# Recognizing a mixed polar and apolar surface on a PIN domain

The site on this PIN domain-containing protein from Cyanobacteriota posed a problem of mixed chemistry. Apolar side chains lay among glutamines and charged residues, so a binder had to cover the former without stranding the latter away from water or a partner.

Target sequence: MTTVADTGFAVALGNQRDQYHAEVKRVYAQQKQILLPQTVLAEVAYLLHRDAGTAQLVQFLDALPASRFHPICLTEQDFARSAAILKQYSDSRIDFVDASVMAIAERYNLDTILTLDRRDFSLYQPPHCAAFTLLP

Starting minibinder, 66 residues: NDLERFEELLSRFEERIEESNRGGRYTAELLERFYRIFLESFLAEVRGEAGKTAFSAEDFIDFIPP

The two are predicted to dock like this:
Amino acid sequence: MTTVADTGFAVALGNQRDQYHAEVKRVYAQQKQILLPQTVLAEVAYLLHRDAGTAQLVQFLDALPASRFHPICLTEQDFARSAAILKQYSDSRIDFVDASVMAIAERYNLDTILTLDRRDFSLYQPPHCAAFTLLP
Amino acid sequence: NDLERFEELLSRFEERIEESNRGGRYTAELLERFYRIFLESFLAEVRGEAGKTAFSAEDFIDFIPP
Repeated sequence: MTTVADTGFAVALGNQRDQYHAEVKRVYAQQKQILLPQTVLAEVAYLLHRDAGTAQLVQFLDALPASRFHPICLTEQDFARSAAILKQYSDSRIDFVDASVMAIAERYNLDTILTLDRRDFSLYQPPHCAAFTLLP
Repeated sequence: NDLERFEELLSRFEERIEESNRGGRYTAELLERFYRIFLESFLAEVRGEAGKTAFSAEDFIDFIPP
């Protein structure tokens, strides 16, 4: 099964000291392939660098080719969808990285989001499925 | 002891790498990188410096898909 992950999931997976590490590791091991929007990857890299340091970030990046993660670039369609989502949910905390995950999920017809932030993804009404399934 | 644990983890790591590589999809450079990550992670654990690596050695084995 193919899923898509947000920043919080990936950061928790890449840091063994994260309080949610065991939980996200369990979910990760159940997935065959996990799409990782490059917006998410950039934010993951920023947070790991800030919070864990350069050595841990380098190790995480070096490990990506051995992982279940598949980095995915945004297209012009994804930019347009992200903008529309941000306009529609302008009174929420949904940001561009969140919107890019939602757009990628729509383009690849995915209904499962790997996230630790259930609030924001529960607010969004996807057009391609009845509701997102959120894991863990 | 540390040597026995290393040998156990290394065996599991090499088995997982063989499964994941599927007869050759990883370049020699990538394989060297994965061994380096495994070794760095194990050494940090032994030195009580687990917080200096993204993974424990065991976690890195599981990070690699079968």

All structures were predicted, and changes in binding were judged by a model's score for the interface, not by experiment. Each variant was made from the reference, the best design up to that point, and compared with it. Residues belong to the binder unless marked as the target's.

## The central contacts and their rim

The first variant, p.Arg36Leu/p.Phe60His, replaced a helix 2 arginine salt-bridged to target Asp62 and a helix 3 ring resting on target Ala63. It was far inferior by the score and could not be docked with confidence. Losing the ion pair or making an apolar contact more polar could each have been responsible.

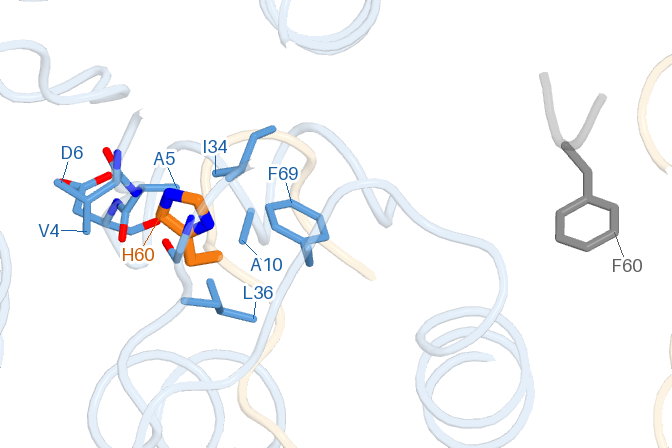
p.Phe60His overlaid on the reference pose near target Ile34, Leu35 and Phe69, with the old side chain gray, the new one orange and target residues blue. Only one of the repeated predictions is pictured each time, with dashes for its possible hydrogen bonds; only those that persist from model to model count as bonds in the text.

In p.Ala54Met/p.Phe63Met, the original loop alanine touched target Gln59, while the helix 3 phenylalanine lay against target Leu13, Tyr28, Ala63, Ser67 and Phe69. The pair was predicted to boost binding and became the reference. Met54 kept the backbone hydrogen bond to target Gln59 and also reached target Gly14, Leu48, Gln56 and Phe60, whereas Met63 retained only target Tyr28. Flexible Met54 plausibly filled space that alanine had left empty, although neither mutation was tested alone.

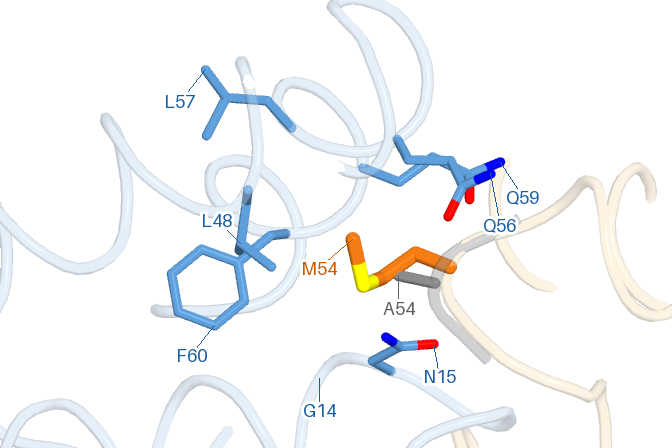
p.Ala54Met among target Gly14, Leu48, Gln56, Gln59 and Phe60.

Two carboxylates changed in p.Glu40Asp/p.Asp59Leu. Glu40 in helix 2 had hydrogen-bonded to target Gln59, and Asp59 in helix 3 had bonded to target His21 and formed a salt bridge with target Lys25. Predicted binding diminished sharply, and no reliable complex emerged. Leucine could not supply those polar bonds, and Asp40 may have fallen short of its partner.

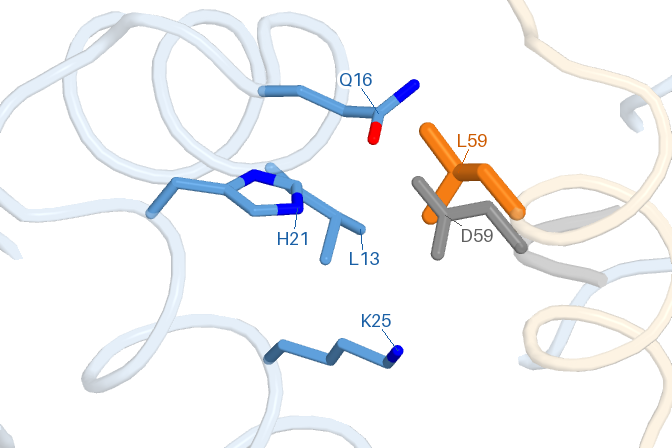
p.Asp59Leu beside target His21 and Lys25.

The variant p.Leu30Phe/p.Ile37Arg/p.Ser56Thr altered helix 2, where Leu30 grazed target Pro65 and Ile37 covered target Asp62 and Ala63, and the loop, where the Ser56 backbone bonded to target Gln16. It proved much inferior by the score, with no dependable placement. Burying a charge at position 37 was one possible cause.

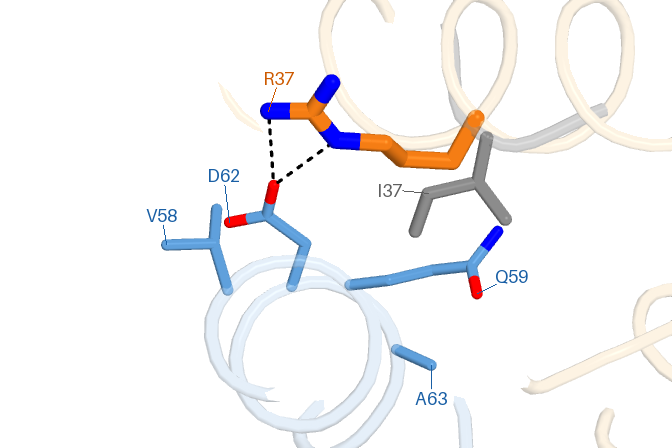
p.Ile37Arg facing target Gln59, Asp62 and Ala63.

With p.Tyr26Ile/p.Ile37Val/p.Glu40Lys, the same isoleucine changed along with a loop tyrosine skimming target Pro65 and Ala66 and the glutamate bonded to target Gln59. This combination was predicted to diminish binding. Val37 stayed seated, but Ile26 had no lasting contact and Lys40 only brushed target Gln59, suggesting a cost from the lost hydrogen bond or ring.

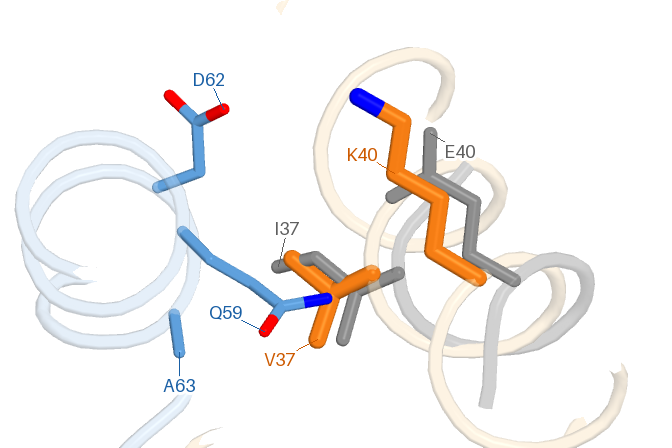
p.Ile37Val/p.Glu40Lys beside target Gln59, Asp62 and Ala63.

## The C-terminal tail and the long loop

Aromatic rings entered in p.Met63Tyr/p.Pro66Tyr, replacing the methionine against target Tyr28 and a terminal proline lightly touching target Arg68. By the score the variant was greatly inferior, and its binding mode was uncertain. Phenylalanine had fitted at position 63, so the added hydroxyl or the altered terminus seemed a likelier cause than the ring there.

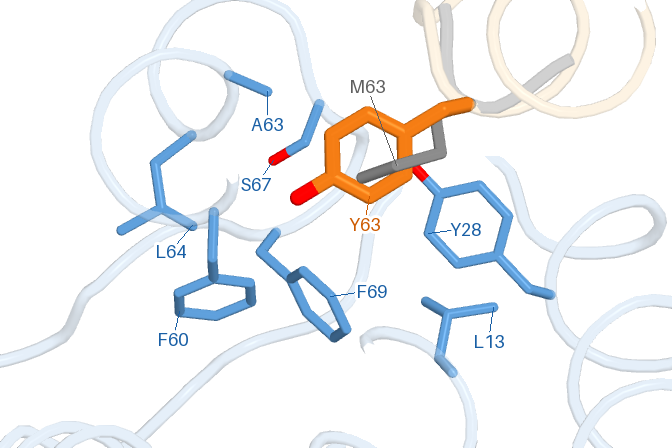
p.Met63Tyr among target Leu13, Tyr28, Ser67 and Phe69.

Next, p.Ser11Glu/p.Pro65Arg changed a helix 1 serine with no stable target contact and a tail proline lying on target Arg68. It was far superior by the score and was carried forward. Arg65 made a backbone-to-backbone hydrogen bond with target Ala66 and lay along target Ala66, Ser67 and Arg68, while Glu11 remained unengaged. Proline lacks an amide hydrogen and restricts the chain, so its removal may have permitted this pairing, though a contribution from Glu11 was not excluded.

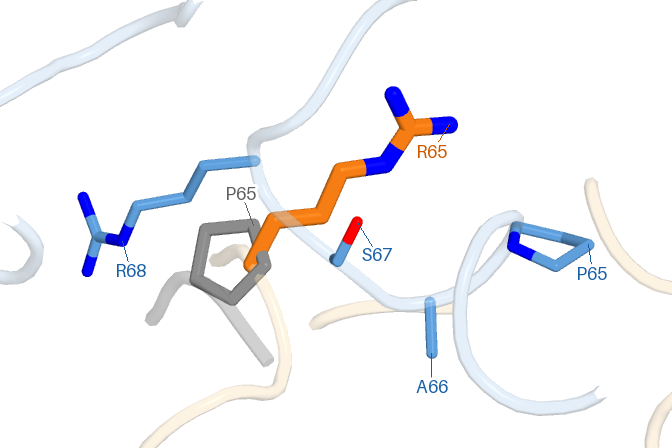
p.Pro65Arg alongside target Ala66, Ser67 and Arg68.

In p.Asn1Ser/p.Gly51Asp, the old N-terminal residue had no regular partner, and the loop glycine bonded through its backbone to target Gln56. Predicted binding was essentially unchanged. Asp51 preserved that bond, which needed no particular side chain.

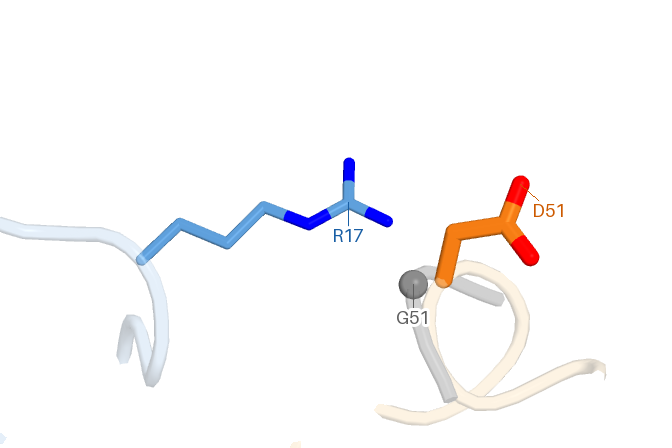
p.Gly51Asp near target Arg17.

The mutations p.Met54Glu/p.Ser56Lys/p.Arg65Met replaced the methionine against target Leu48 and Phe60, a serine brushing target Gln16, and the arginine paired with target Ala66. They were predicted to diminish binding severely, and the model found no convincing arrangement. A carboxylate among the apolar neighbors of position 54 was a likely liability.

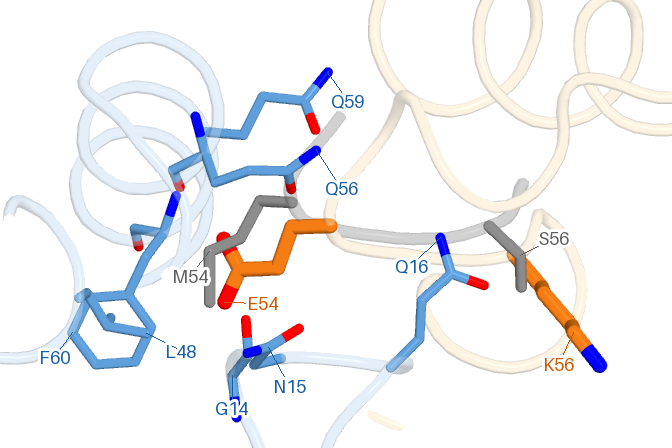
p.Met54Glu/p.Ser56Lys with target Gln16, Leu48, Gln59 and Phe60.

Before p.Lys52Leu/p.Ile64Lys, the loop lysine's backbone bonded to target Gln56 and the isoleucine just reached target Ala66. The result was markedly inferior by the score and lacked a trustworthy pose. Those modest contacts did not explain so large a loss.

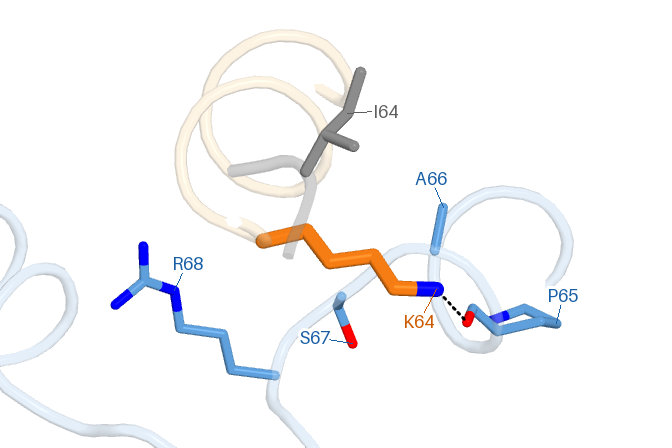
p.Ile64Lys near target Ala66 and Ser67.

The variant p.Arg33Asn/p.Thr53Asn/p.Ile64Met removed a helix 2 salt bridge to target Asp62. Thr53 had only grazed target Gln16, Gln56 and Gln59, as Ile64 had target Ala66. Predicted binding diminished. Asn53 gained a backbone bond to target Gln16 and Met64 settled on target Ala66, but Asn33 touched target Asp62 without pairing charges, and Glu40 lost its bond to target Gln59. These polar losses apparently outweighed the gains.

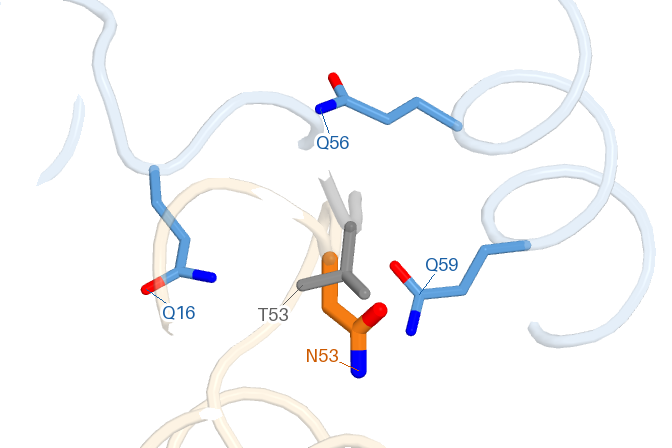
p.Thr53Asn with target Gln16, Gln56 and Gln59.

In p.Leu39Ile/p.Gly51Asp, a helix 2 leucine outside the interface changed with the glycine bonded to target Gln56. The variant was comparable to the reference by the score. Ile39 stayed out of contact and the backbone bond again survived.

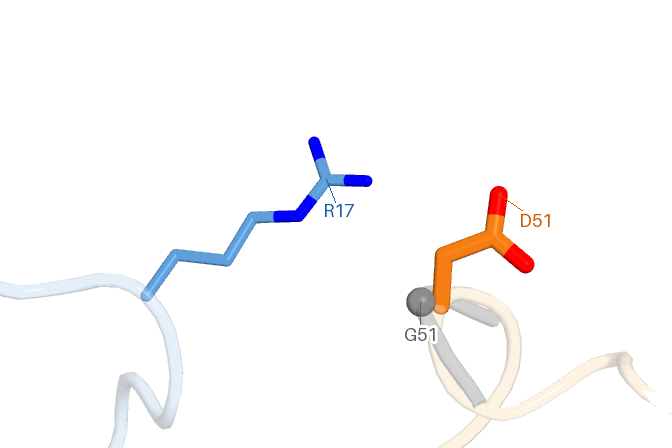
p.Gly51Asp and target Arg17.

## Helix 2, the loop and the tail around target residues 59 to 68

The set p.Ile37Met/p.Thr53Arg/p.Arg65Met replaced the isoleucine over target Asp62 and Ala63, the threonine skimming the target's glutamines, and the arginine along target Ala66 to Arg68. It was predicted to diminish binding greatly. Without a credible docked structure, the loss could not be traced to any one mutation.

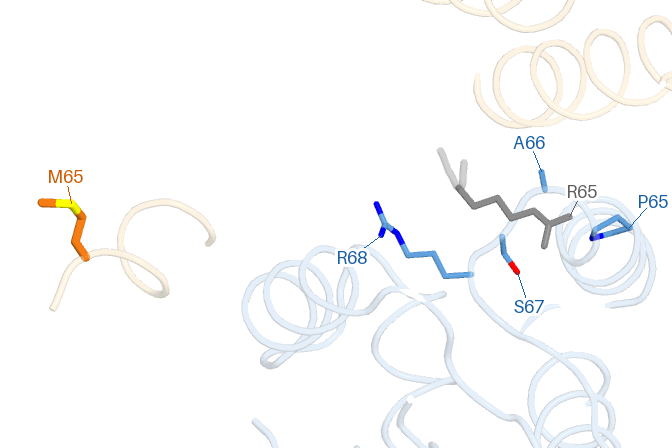
p.Arg65Met overlaid on the reference pose beside target Ala66, Ser67 and Arg68.

For p.Glu8Asp/p.Leu30Gln/p.Gly51Asp, the prior contacts were Leu30 on target Pro65 and the Gly51 backbone with target Gln56; Glu8 in helix 1 had none that persisted. Superior by the score, this variant became the reference. Gln30 eased away from target Pro65 and Asp51 kept its bond, while Ile37, Asp59 and Pro66 gained packing against target Gln59, Lys25 and Arg68, respectively. The binder may have reseated subtly. Earlier variants carrying Asp51 had been neutral, which pointed toward the other mutations without isolating either.

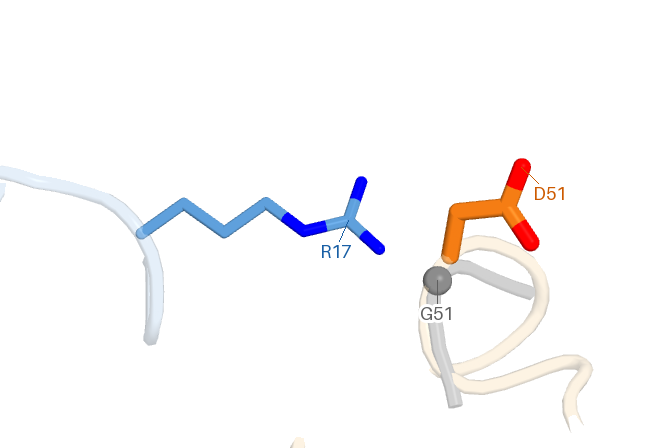
p.Gly51Asp shown with target Arg17.

In p.Met63Phe/p.Arg65Glu, phenylalanine replaced the methionine on target Tyr28 and Ser67, and the residue paired with target Ala66 reversed its charge. Predicted binding held roughly level. Phe63 regained its broad contacts, including target Leu13 and Phe69, and Glu65 kept the backbone bond, but binder Asp62 lost a salt bridge to target Lys25. A positive charge at position 65 thus seemed dispensable, although opposing effects may have cancelled.

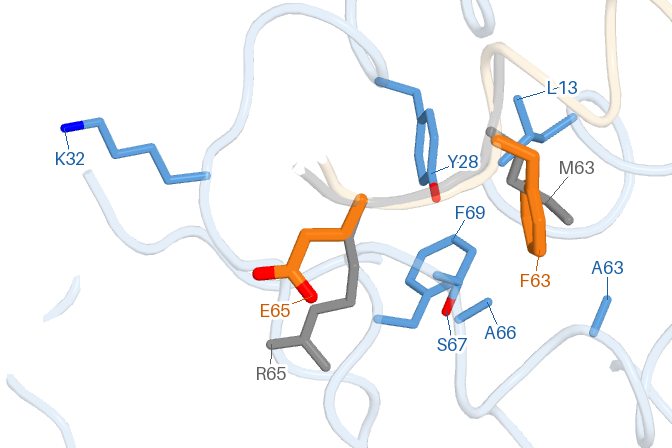
p.Met63Phe/p.Arg65Glu with target Leu13, Tyr28, Lys32, Ala66 and Phe69.

The variant p.Phe55Asn/p.Arg65Thr changed that arginine together with a loop ring lying on target Gln59, Phe60 and Ala63. It was far inferior by the score. Asn55 hydrogen-bonded to the backbone of target Leu13 but lost the ring's packing, while Thr65 maintained the tail's backbone bond. The new polar contact was probably poor compensation for buried apolar surface.

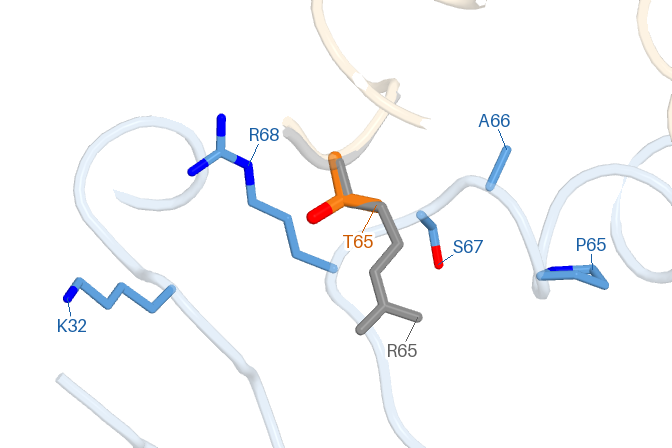
p.Arg65Thr beside target Ala66, Ser67 and Arg68.

Both residues replaced in p.Phe34Lys/p.Arg65Phe had touched target Ala66, and Phe34 in helix 2 also covered target Pro65. Binding was predicted to diminish steeply, and no well-defined complex resulted. Lysine was presumably ill suited to this apolar patch, though Phe65 may also have interfered.

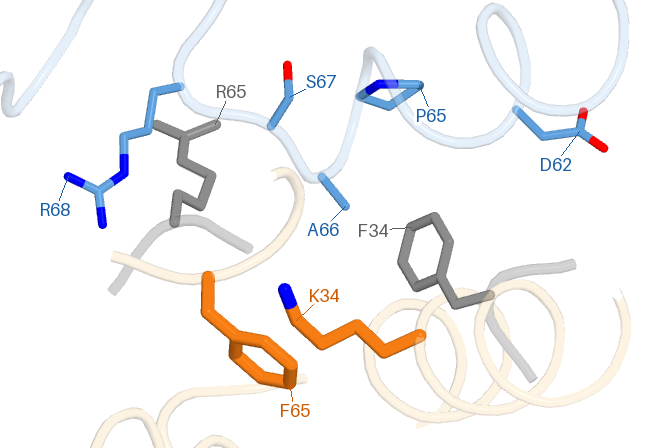
p.Phe34Lys/p.Arg65Phe around target Asp62, Pro65, Ala66 and Arg68.

In p.Ile37Met/p.Arg65Leu, the outgoing isoleucine lay on target Gln59, Asp62 and Ala63, and the arginine along target Ala66 to Arg68. The variant was much inferior by the score. Met37 kept the same neighbors and Leu65 the backbone bond, but Leu65 packed only against target Arg68. Phe34, Glu40 and Pro66 lost their respective contacts with target Pro65, Gln59 and Arg68. Either new side chain may have disturbed the surrounding fit.

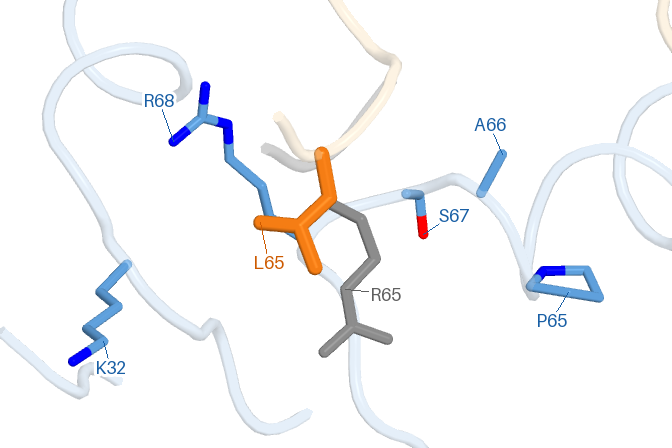
p.Arg65Leu alongside target Pro65, Ala66, Ser67 and Arg68.

## The assembled interface

The best design carried p.Glu8Asp/p.Ser11Glu/p.Leu30Gln/p.Gly51Asp/p.Ala54Met/p.Phe63Met/p.Pro65Arg. It was far superior to the starting design by the score, and its interface was predicted with confidence.

Final sequence: NDLERFEDLLERFEERIEESNRGGRYTAEQLERFYRIFLESFLAEVRGEADKTMFSAEDFIDMIRP

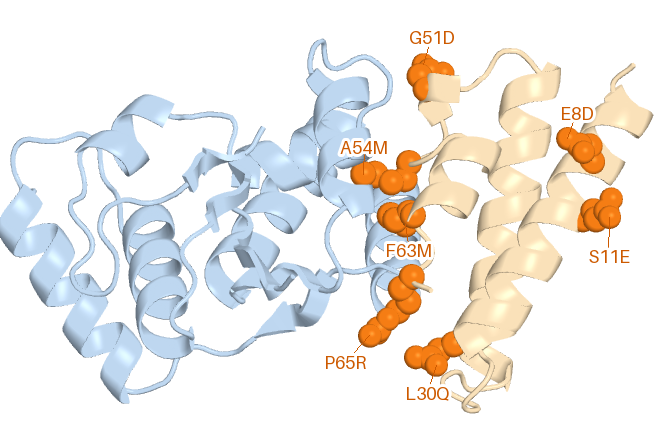
The final complex, with the target pale blue, the binder pale orange and side chains differing from the start as orange spheres.

The predictions favored an apolar center, with Met54 reaching target Leu48 and Phe60, Phe34 covering target Pro65 and Ala66, and binder Ile37, Phe55 and Phe60 gathered around target Ala63. Position 63 accommodated methionine or phenylalanine against target Tyr28. At the rim they favored matched polar partners: Arg33 for target Asp62, Glu40 for target Gln59, and carboxylates at positions 59 and 62 for target Lys25. The tail did best with a backbone bond to target Ala66 and a long polar side chain, arginine or glutamate, at position 65.

Variants fared poorly in the predictions when they put charged or polar groups in the apolar center, removed the rim's polar side chains, or carried methionine at position 37 or an apolar replacement for Arg65. Because mutations always came in groups, each of these preferences remained an inference.